# Antibody mutations against a dinitrogenase iron-molybdenum cofactor biosynthesis domain-containing protein

Our target is a bacterial dinitrogenase iron-molybdenum cofactor biosynthesis domain-containing protein.

Here is its sequence: MRKEKIAVPTNNPGGLAAERSDHFGHCDTYTVVDIVDGVIARTETANNNGHEEGGCLVPVRKLGELGVEAILVGGIGTRPLQGFAEQGIEVFFAPKALFPDAGSAVDGLLPSKFTVSV

And here is our starting antibody Fv, with each chain numbered sequentially: VH: QVQLQESGPGLVKPSETLSLTCAVSGYSISSEYLWGWIRQPPGKGLEWIGSIYGGEFIFYNPSLKSRVTISVDTSKNQFSLKLSSVTAADTAVYYCAGQSGGSRGLGNWGQGTLVTVSS VL: QSVLTQPPSVSAAPGQKVTISCSGSSSRYGSPYLSWYQQLPGTAPKKLIYDNNKRASGIPDRFSGSKSGTSATLGITGLQTGDEADYYCGTLKVGPRVVFGGGTKLEIK

This is the structural model for those sequences.
Amino acid sequence: MRKEKIAVPTNNPGGLAAERSDHFGHCDTYTVVDIVDGVIARTETANNNGHEEGGCLVPVRKLGELGVEAILVGGIGTRPLQGFAEQGIEVFFAPKALFPDAGSAVDGLLPSKFTVSV
Amino acid sequence: QVQLQESGPGLVKPSETLSLTCAVSGYSISSEYLWGWIRQPPGKGLEWIGSIYGGEFIFYNPSLKSRVTISVDTSKNQFSLKLSSVTAADTAVYYCAGQSGGSRGLGNWGQGTLVTVSS
Amino acid sequence: QSVLTQPPSVSAAPGQKVTISCSGSSSRYGSPYLSWYQQLPGTAPKKLIYDNNKRASGIPDRFSGSKSGTSATLGITGLQTGDEADYYCGTLKVGPRVVFGGGTKLEIK
């Protein structure tokens, strides 16, 4: 049984129908999706509370603590990219213009596990 | 409207580098669109080689990545393909293509150019 | 990696109906954005259907697209001899990258 946990930065209220955030770390919420054998099994949201203290690496650490294995971003700087790598989180480029909501971005990654990354 | 035109040598010797240019008119390659190279060996299907997004981000088919370079010249509204160390297996019609009208399909295609790899 | 599977060929008589399948696409939530292309002999591919079921500009309504689960279908009714071509499904994947099916040859007998 293959299980994966994917994060998508989203605007409120989150969920698969939610619009993607333009920013990986300044989003309203993270839509966290559990994949089992290439199928979406569960969707949850994790608030990004609006804290600006601690900079862009606070979300990186928080997602690592949630057990996230990959994040789908529309853009990301070098520092957070390195931070995700240190946490063992793969980063995938999914432009908002091509994948406007969280569901479309996750479906664009499926069914293969992490074969192409930023 | 939007037009794409491939150009470059139609004959390339084995082990050399295949080089093609796509000239785009009627729309900016710096747009938030995907523009790419696709090839088709004679009698076979379509194979995506690589693409640019937004005039600056470049993505490659993993099976070809070690031999492929795509580059962009925004001042000429052109993008190009180099494929190194070619063999007879690289003989194909090479197309450039791009998204059209906000759709997420490739609606704009060049006419294609046959590149033959032969001694 | 991602593979889109199409039958190698289909055939039908003029005036009849045909369907061409494309399987292996993910569509649990209604994505990815699947397209269908027609390639007439000696020509570049031409977009018929985009975003699963929307016809491209100038495409007659006898061409239709649908998608259910991981399977997609191109439907062609009122077949004409000029419809004899190769048909490809294609989709965008995260990366981004473009994936094509292997193609289906439509023969009109």

Every structure and every verdict on binding that follows is computed rather than measured.

## VL arginine 28 to methionine, tyrosine 29 to asparagine, leucine 92 to asparagine

For these three mutations we compute much weaker binding. In the parent, our best design so far, VL Arg28 rests against target Val39. VL Tyr29 touches target Leu16 and Gly103 and hydrogen-bonds to the Leu16 backbone, while VL Leu92 grazes target Leu98, Phe99 and Gly108.

The candidate cannot be placed reliably. Short, polar asparagines may suit these largely nonpolar spots poorly, but we cannot single out one mutation. We keep the parent.

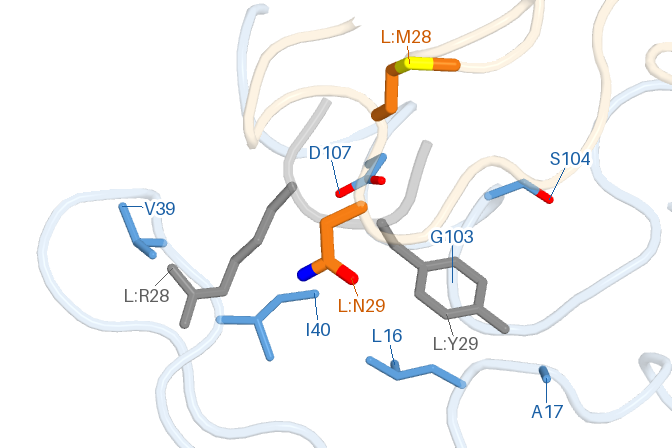
VL tyrosine 29 to asparagine and arginine 28 to methionine, old side chains gray and new ones orange, with target Leu16, Val39 and Gly103 in blue. Only one of the repeated predictions is pictured each time, with dashes for its possible hydrogen bonds; only those that persist from model to model count as bonds in the text.

## VL serine 31 to phenylalanine, lysine 93 to glutamate, valine 94 to serine

This trio is predicted to make the antibody bind far worse. In the parent, VL Ser31 meets target Ser104 and Asp107, and VL Lys93 hydrogen-bonds to the backbone of target Leu110. VL Val94 nestles among target Phe92, Ala94, Phe99, Gly108 and Leu109.

No convincing complex emerges, and the parent stays. Serine probably fills that hydrophobic pocket badly, though the charge reversal or the added ring could also be responsible.

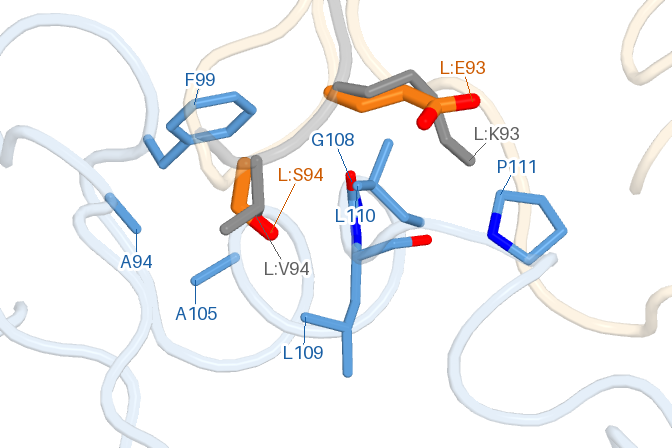
VL valine 94 to serine and lysine 93 to glutamate, near target Ala94, Phe99, Leu109 and Leu110.

## VH tyrosine 53 to glutamine

Glutamine here likely gives a far poorer binder than the parent. VH Tyr53, in CDR-H2, lies against target Phe93, Pro95 and Leu98, and without it the model finds no dependable pose. Since this mutation comes alone, we can infer that the patch prefers a broad ring to a flexible amide. Tyrosine stays.

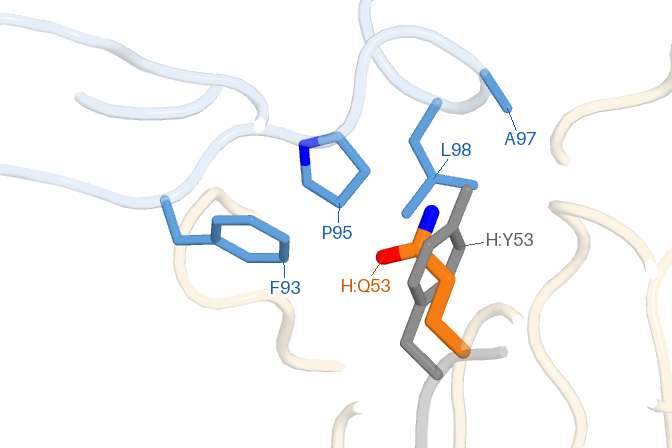
VH tyrosine 53 to glutamine, beside target Phe93, Pro95 and Leu98.

## VL serine 31 to aspartate, tyrosine 33 to isoleucine, leucine 92 to isoleucine

This candidate's engagement with the target is expected to fade. VL Asp31 only brushes target Asp107, where like charges may repel. VL Ile33 gives up the tyrosine's contacts with target Phe99, Pro100 and Ser104, although VL Ile92 settles against target Leu98.

The whole antibody also shifts, trading contacts elsewhere, so the blame is hard to assign. We take none of the three forward.

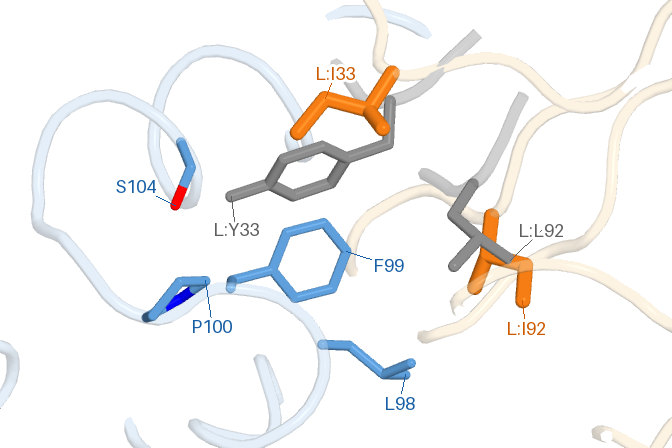
VL tyrosine 33 to isoleucine and leucine 92 to isoleucine, with target Leu98, Phe99, Pro100 and Ser104.

## VH phenylalanine 59 to tryptophan

With tryptophan here, we have a stronger predicted hit than the parent. The old CDR-H2 ring touches target Phe93, whereas the larger one reaches target Val116, and VH Phe57 takes over against Phe93. VH Arg104 and VL Lys93 gain hydrogen bonds to the target backbone at Ala97 and Asp107, respectively, while VL Val94 loses target Ala94 and Phe99.

The benefit may come from this wider rearrangement. This candidate becomes the parent.

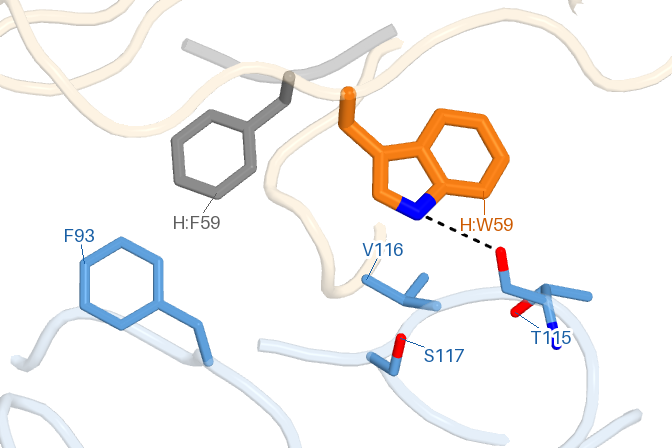
VH phenylalanine 59 to tryptophan, with target Phe93 and Val116.

## VL proline 96 to leucine

The computed result for leucine is weaker binding. In the current parent, VL Pro96 in CDR-L3 touches target Phe93, Pro95 and Leu98. Leucine keeps only the first two, although VL Val94 recovers target Ala94 and Phe99. The missing contact, or the loss of proline's rigidity, may be the cost. We retain proline.

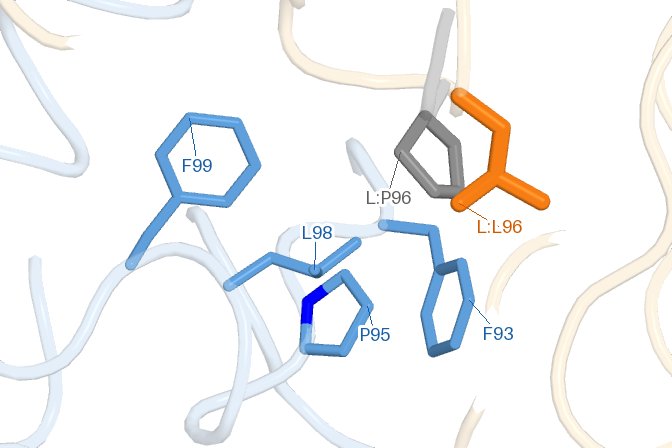
VL proline 96 to leucine, near target Phe93, Pro95, Leu98 and Phe99.

## VL leucine 92 to glycine

Glycine, the model says, makes the antibody bind much worse. The parent's VL Leu92 now sits against target Leu98 and Phe99, and with its side chain gone we get no trustworthy pose. Glycine plausibly removes hydrophobic cover and loosens CDR-L3 as well, so we keep leucine.

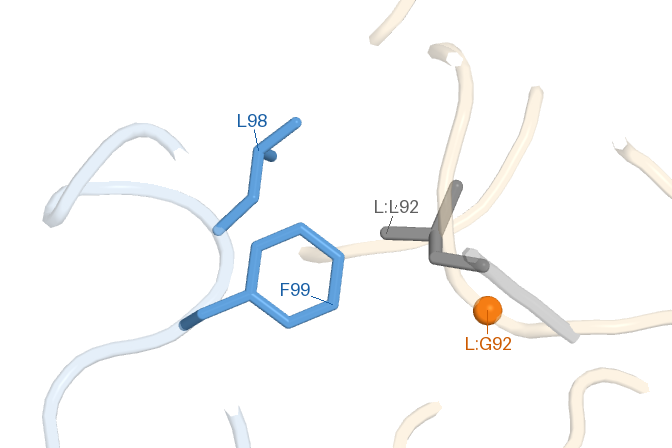
VL leucine 92 to glycine, laid onto the parent's pose beside target Leu98 and Phe99.

## VH tryptophan 59 to histidine

Histidine at this position likely makes a better binder than the parent. Yet it gives up tryptophan's contact with target Val116 and finds no lasting partner of its own. Elsewhere, VL Val94 regains target Ala94, and VL Tyr29 leaves target Gly103. These contacts do not explain the gain. We carry histidine forward.

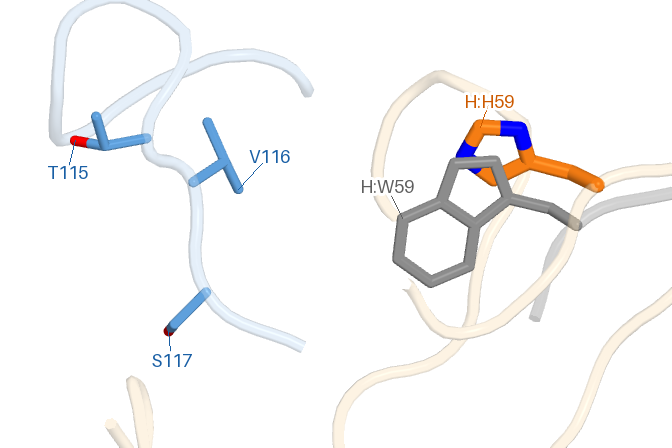
VH tryptophan 59 to histidine, with target Thr115, Val116 and Ser117.

## VH tyrosine 53 to phenylalanine, VL arginine 28 to proline, VL valine 94 to leucine

Here the predicted engagement falls sharply. VH Phe53 keeps the tyrosine's partners, but VL Pro28 loses arginine's contact with target Ile40. VL Leu94 stays in its pocket, exchanging target Phe92 for Phe99.

Next door, VL Gly95 loses its backbone hydrogen bond with target Phe93, and VL Pro96 leaves target Pro95. Perhaps the bulkier leucine displaces the loop, though the mutations are not tested separately. The parent stands.

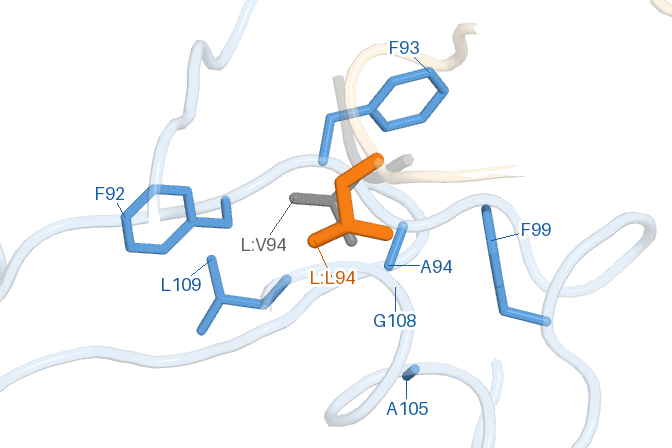
VL valine 94 to leucine, among target Phe92, Ala94, Phe99, Gly108 and Leu109.

## VL proline 96 to leucine, on the VH His59 parent

The antibody with this leucine is a weaker predicted hit than its parent. Once again the side chain holds target Phe93 and Pro95 but lets go of Leu98. New contacts from VL Leu92 and Val94 to target Phe99 apparently do not compensate, and we set the candidate aside.

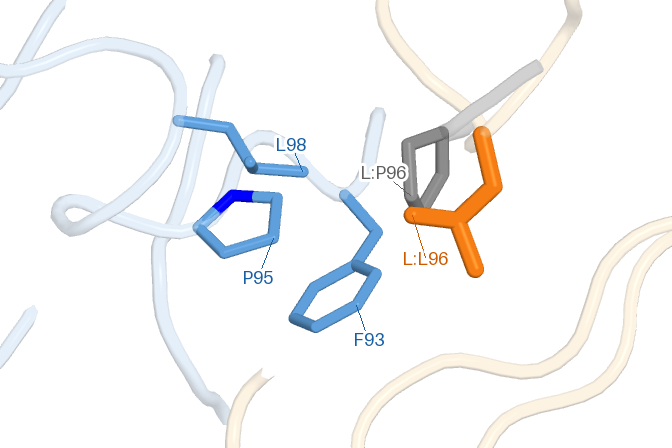
VL proline 96 to leucine, beside target Phe93, Pro95 and Leu98.

## VL glycine 95 to threonine

For threonine we compute weaker binding. The backbone of VL Gly95 hydrogen-bonds with that of target Phe93, whereas threonine merely skims target Phe92 and Phe93. The pose moves, and VL Lys93 loses its bond to target Asp107. A side chain that branches so close to the backbone may hinder the pairing. The parent is unchanged.

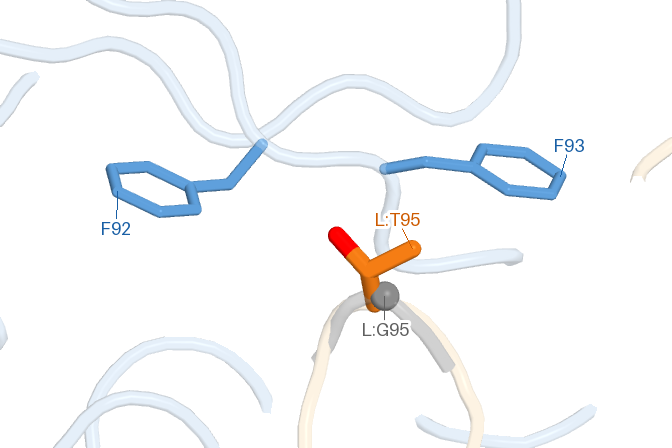
VL glycine 95 to threonine, next to target Phe92 and Phe93.

## VL serine 27 to alanine

Alanine is predicted to leave the antibody binding about as well as before. VL Ser27, in CDR-L1, only grazes target Leu110, and alanine makes no persistent contact. The hydroxyl seems to matter little at this edge, and we stay with the parent.

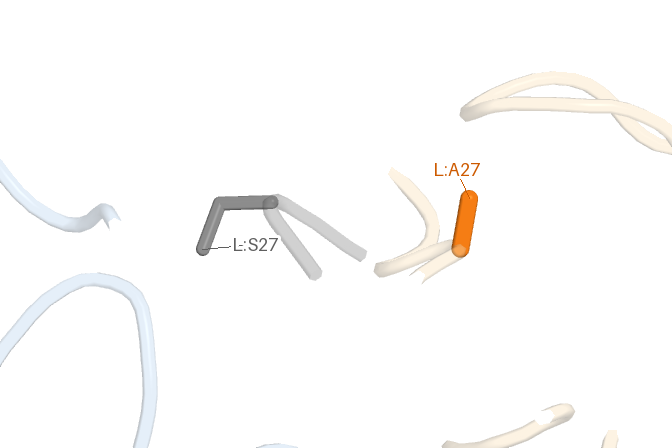
VL serine 27 to alanine, with the parent laid onto the new pose and no target residue near enough to draw.

## VH tyrosine 53 to arginine, VL tyrosine 33 to leucine, VL valine 94 to threonine

Together, these likely give a far poorer binder than the parent. No reliable pose remains, so we reason from the old contacts. Arginine brings charge to the patch around target Phe93, and threonine brings a hydroxyl to the pocket by target Phe92 and Leu109. VL Tyr33 touches the target only lightly in this parent, so we suspect the other two mutations, without proof. We discard all three.

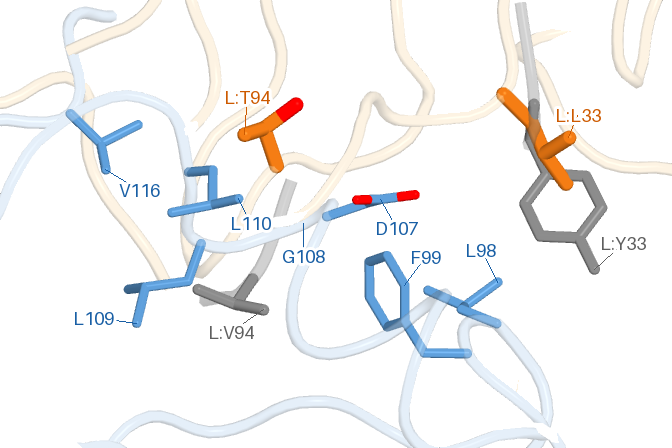
VL valine 94 to threonine and tyrosine 33 to leucine, laid onto the parent's pose near target Leu98, Phe99, Gly108 and Leu109.

## VH serine 100 to glycine, VL glycine 95 to glutamine, VL proline 96 to leucine

This candidate's engagement is expected to strengthen. VL Gln95 preserves the backbone pairing with target Phe93, adds another hydrogen bond to that backbone, and leans on target Phe92. VL Leu96 again touches target Phe93 and Pro95 without Leu98. VH position 100, in CDR-H3, has no stable contact before or after. Meanwhile, VH His59 meets target Phe93, and VL Leu92 gains target Phe99.

Glutamine is a tempting explanation, since unlike threonine it is unbranched near the backbone, but no candidate isolates it. We adopt all three, including the leucine that fares worse alone.

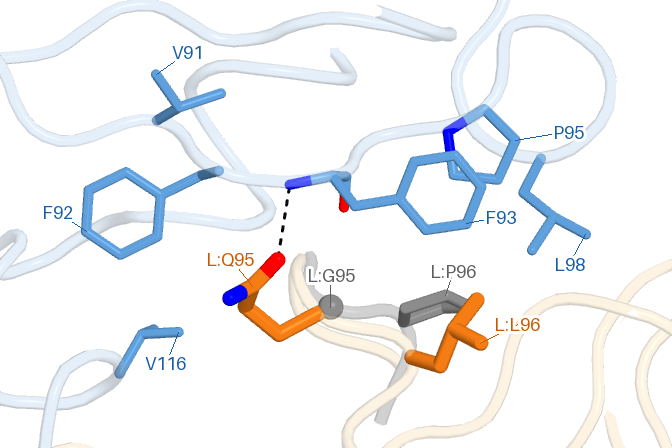
VL proline 96 to leucine and glycine 95 to glutamine, with target Phe92, Phe93, Pro95 and Leu98.

## What this target wants

That last candidate is our best overall, carrying VH His59 and Gly100 with VL Gln95 and Leu96. It is predicted to bind far better than the start, and its interface is modelled with confidence.

Here is its sequence: VH: QVQLQESGPGLVKPSETLSLTCAVSGYSISSEYLWGWIRQPPGKGLEWIGSIYGGEFIHYNPSLKSRVTISVDTSKNQFSLKLSSVTAADTAVYYCAGQGGGSRGLGNWGQGTLVTVSS VL: QSVLTQPPSVSAAPGQKVTISCSGSSSRYGSPYLSWYQQLPGTAPKKLIYDNNKRASGIPDRFSGSKSGTSATLGITGLQTGDEADYYCGTLKVQLRVVFGGGTKLEIK

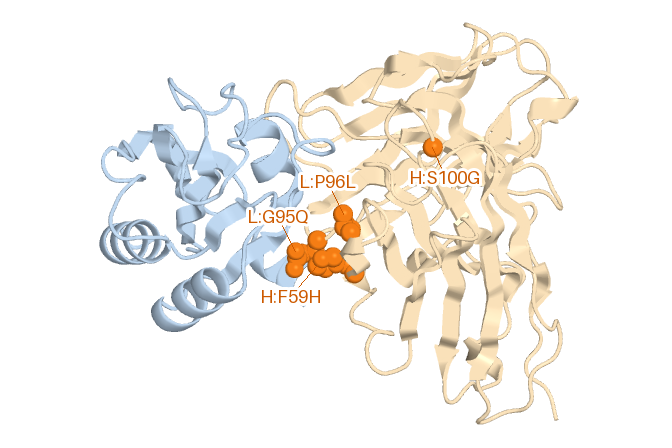
The whole final complex, with the target pale blue, the antibody pale orange, and side chains that differ from the start as orange spheres.

The predictions favor an interface built around CDR-L3, combining hydrophobic packing with hydrogen bonds to the target's backbone. That means leucine at VL 92 against target Leu98 and Phe99, and a compact valine at VL 94 between target Phe92 and Leu109, although we only change that valine alongside other residues. VL Lys93 bonds to the target backbone at Asp107 and Leu110, and VL 95 should keep its pairing with target Phe93, as glycine and glutamine can.

In CDR-H2, they favor an aromatic ring at VH 53 over target Phe93, Pro95 and Leu98. At VH 59, histidine leads tryptophan and phenylalanine, for reasons that remain unclear.

They argue against glutamine at VH 53, glycine at VL 92, threonine at VL 95 and leucine at VL 96 on its own, and more tentatively against a polar or larger side chain at VL 94.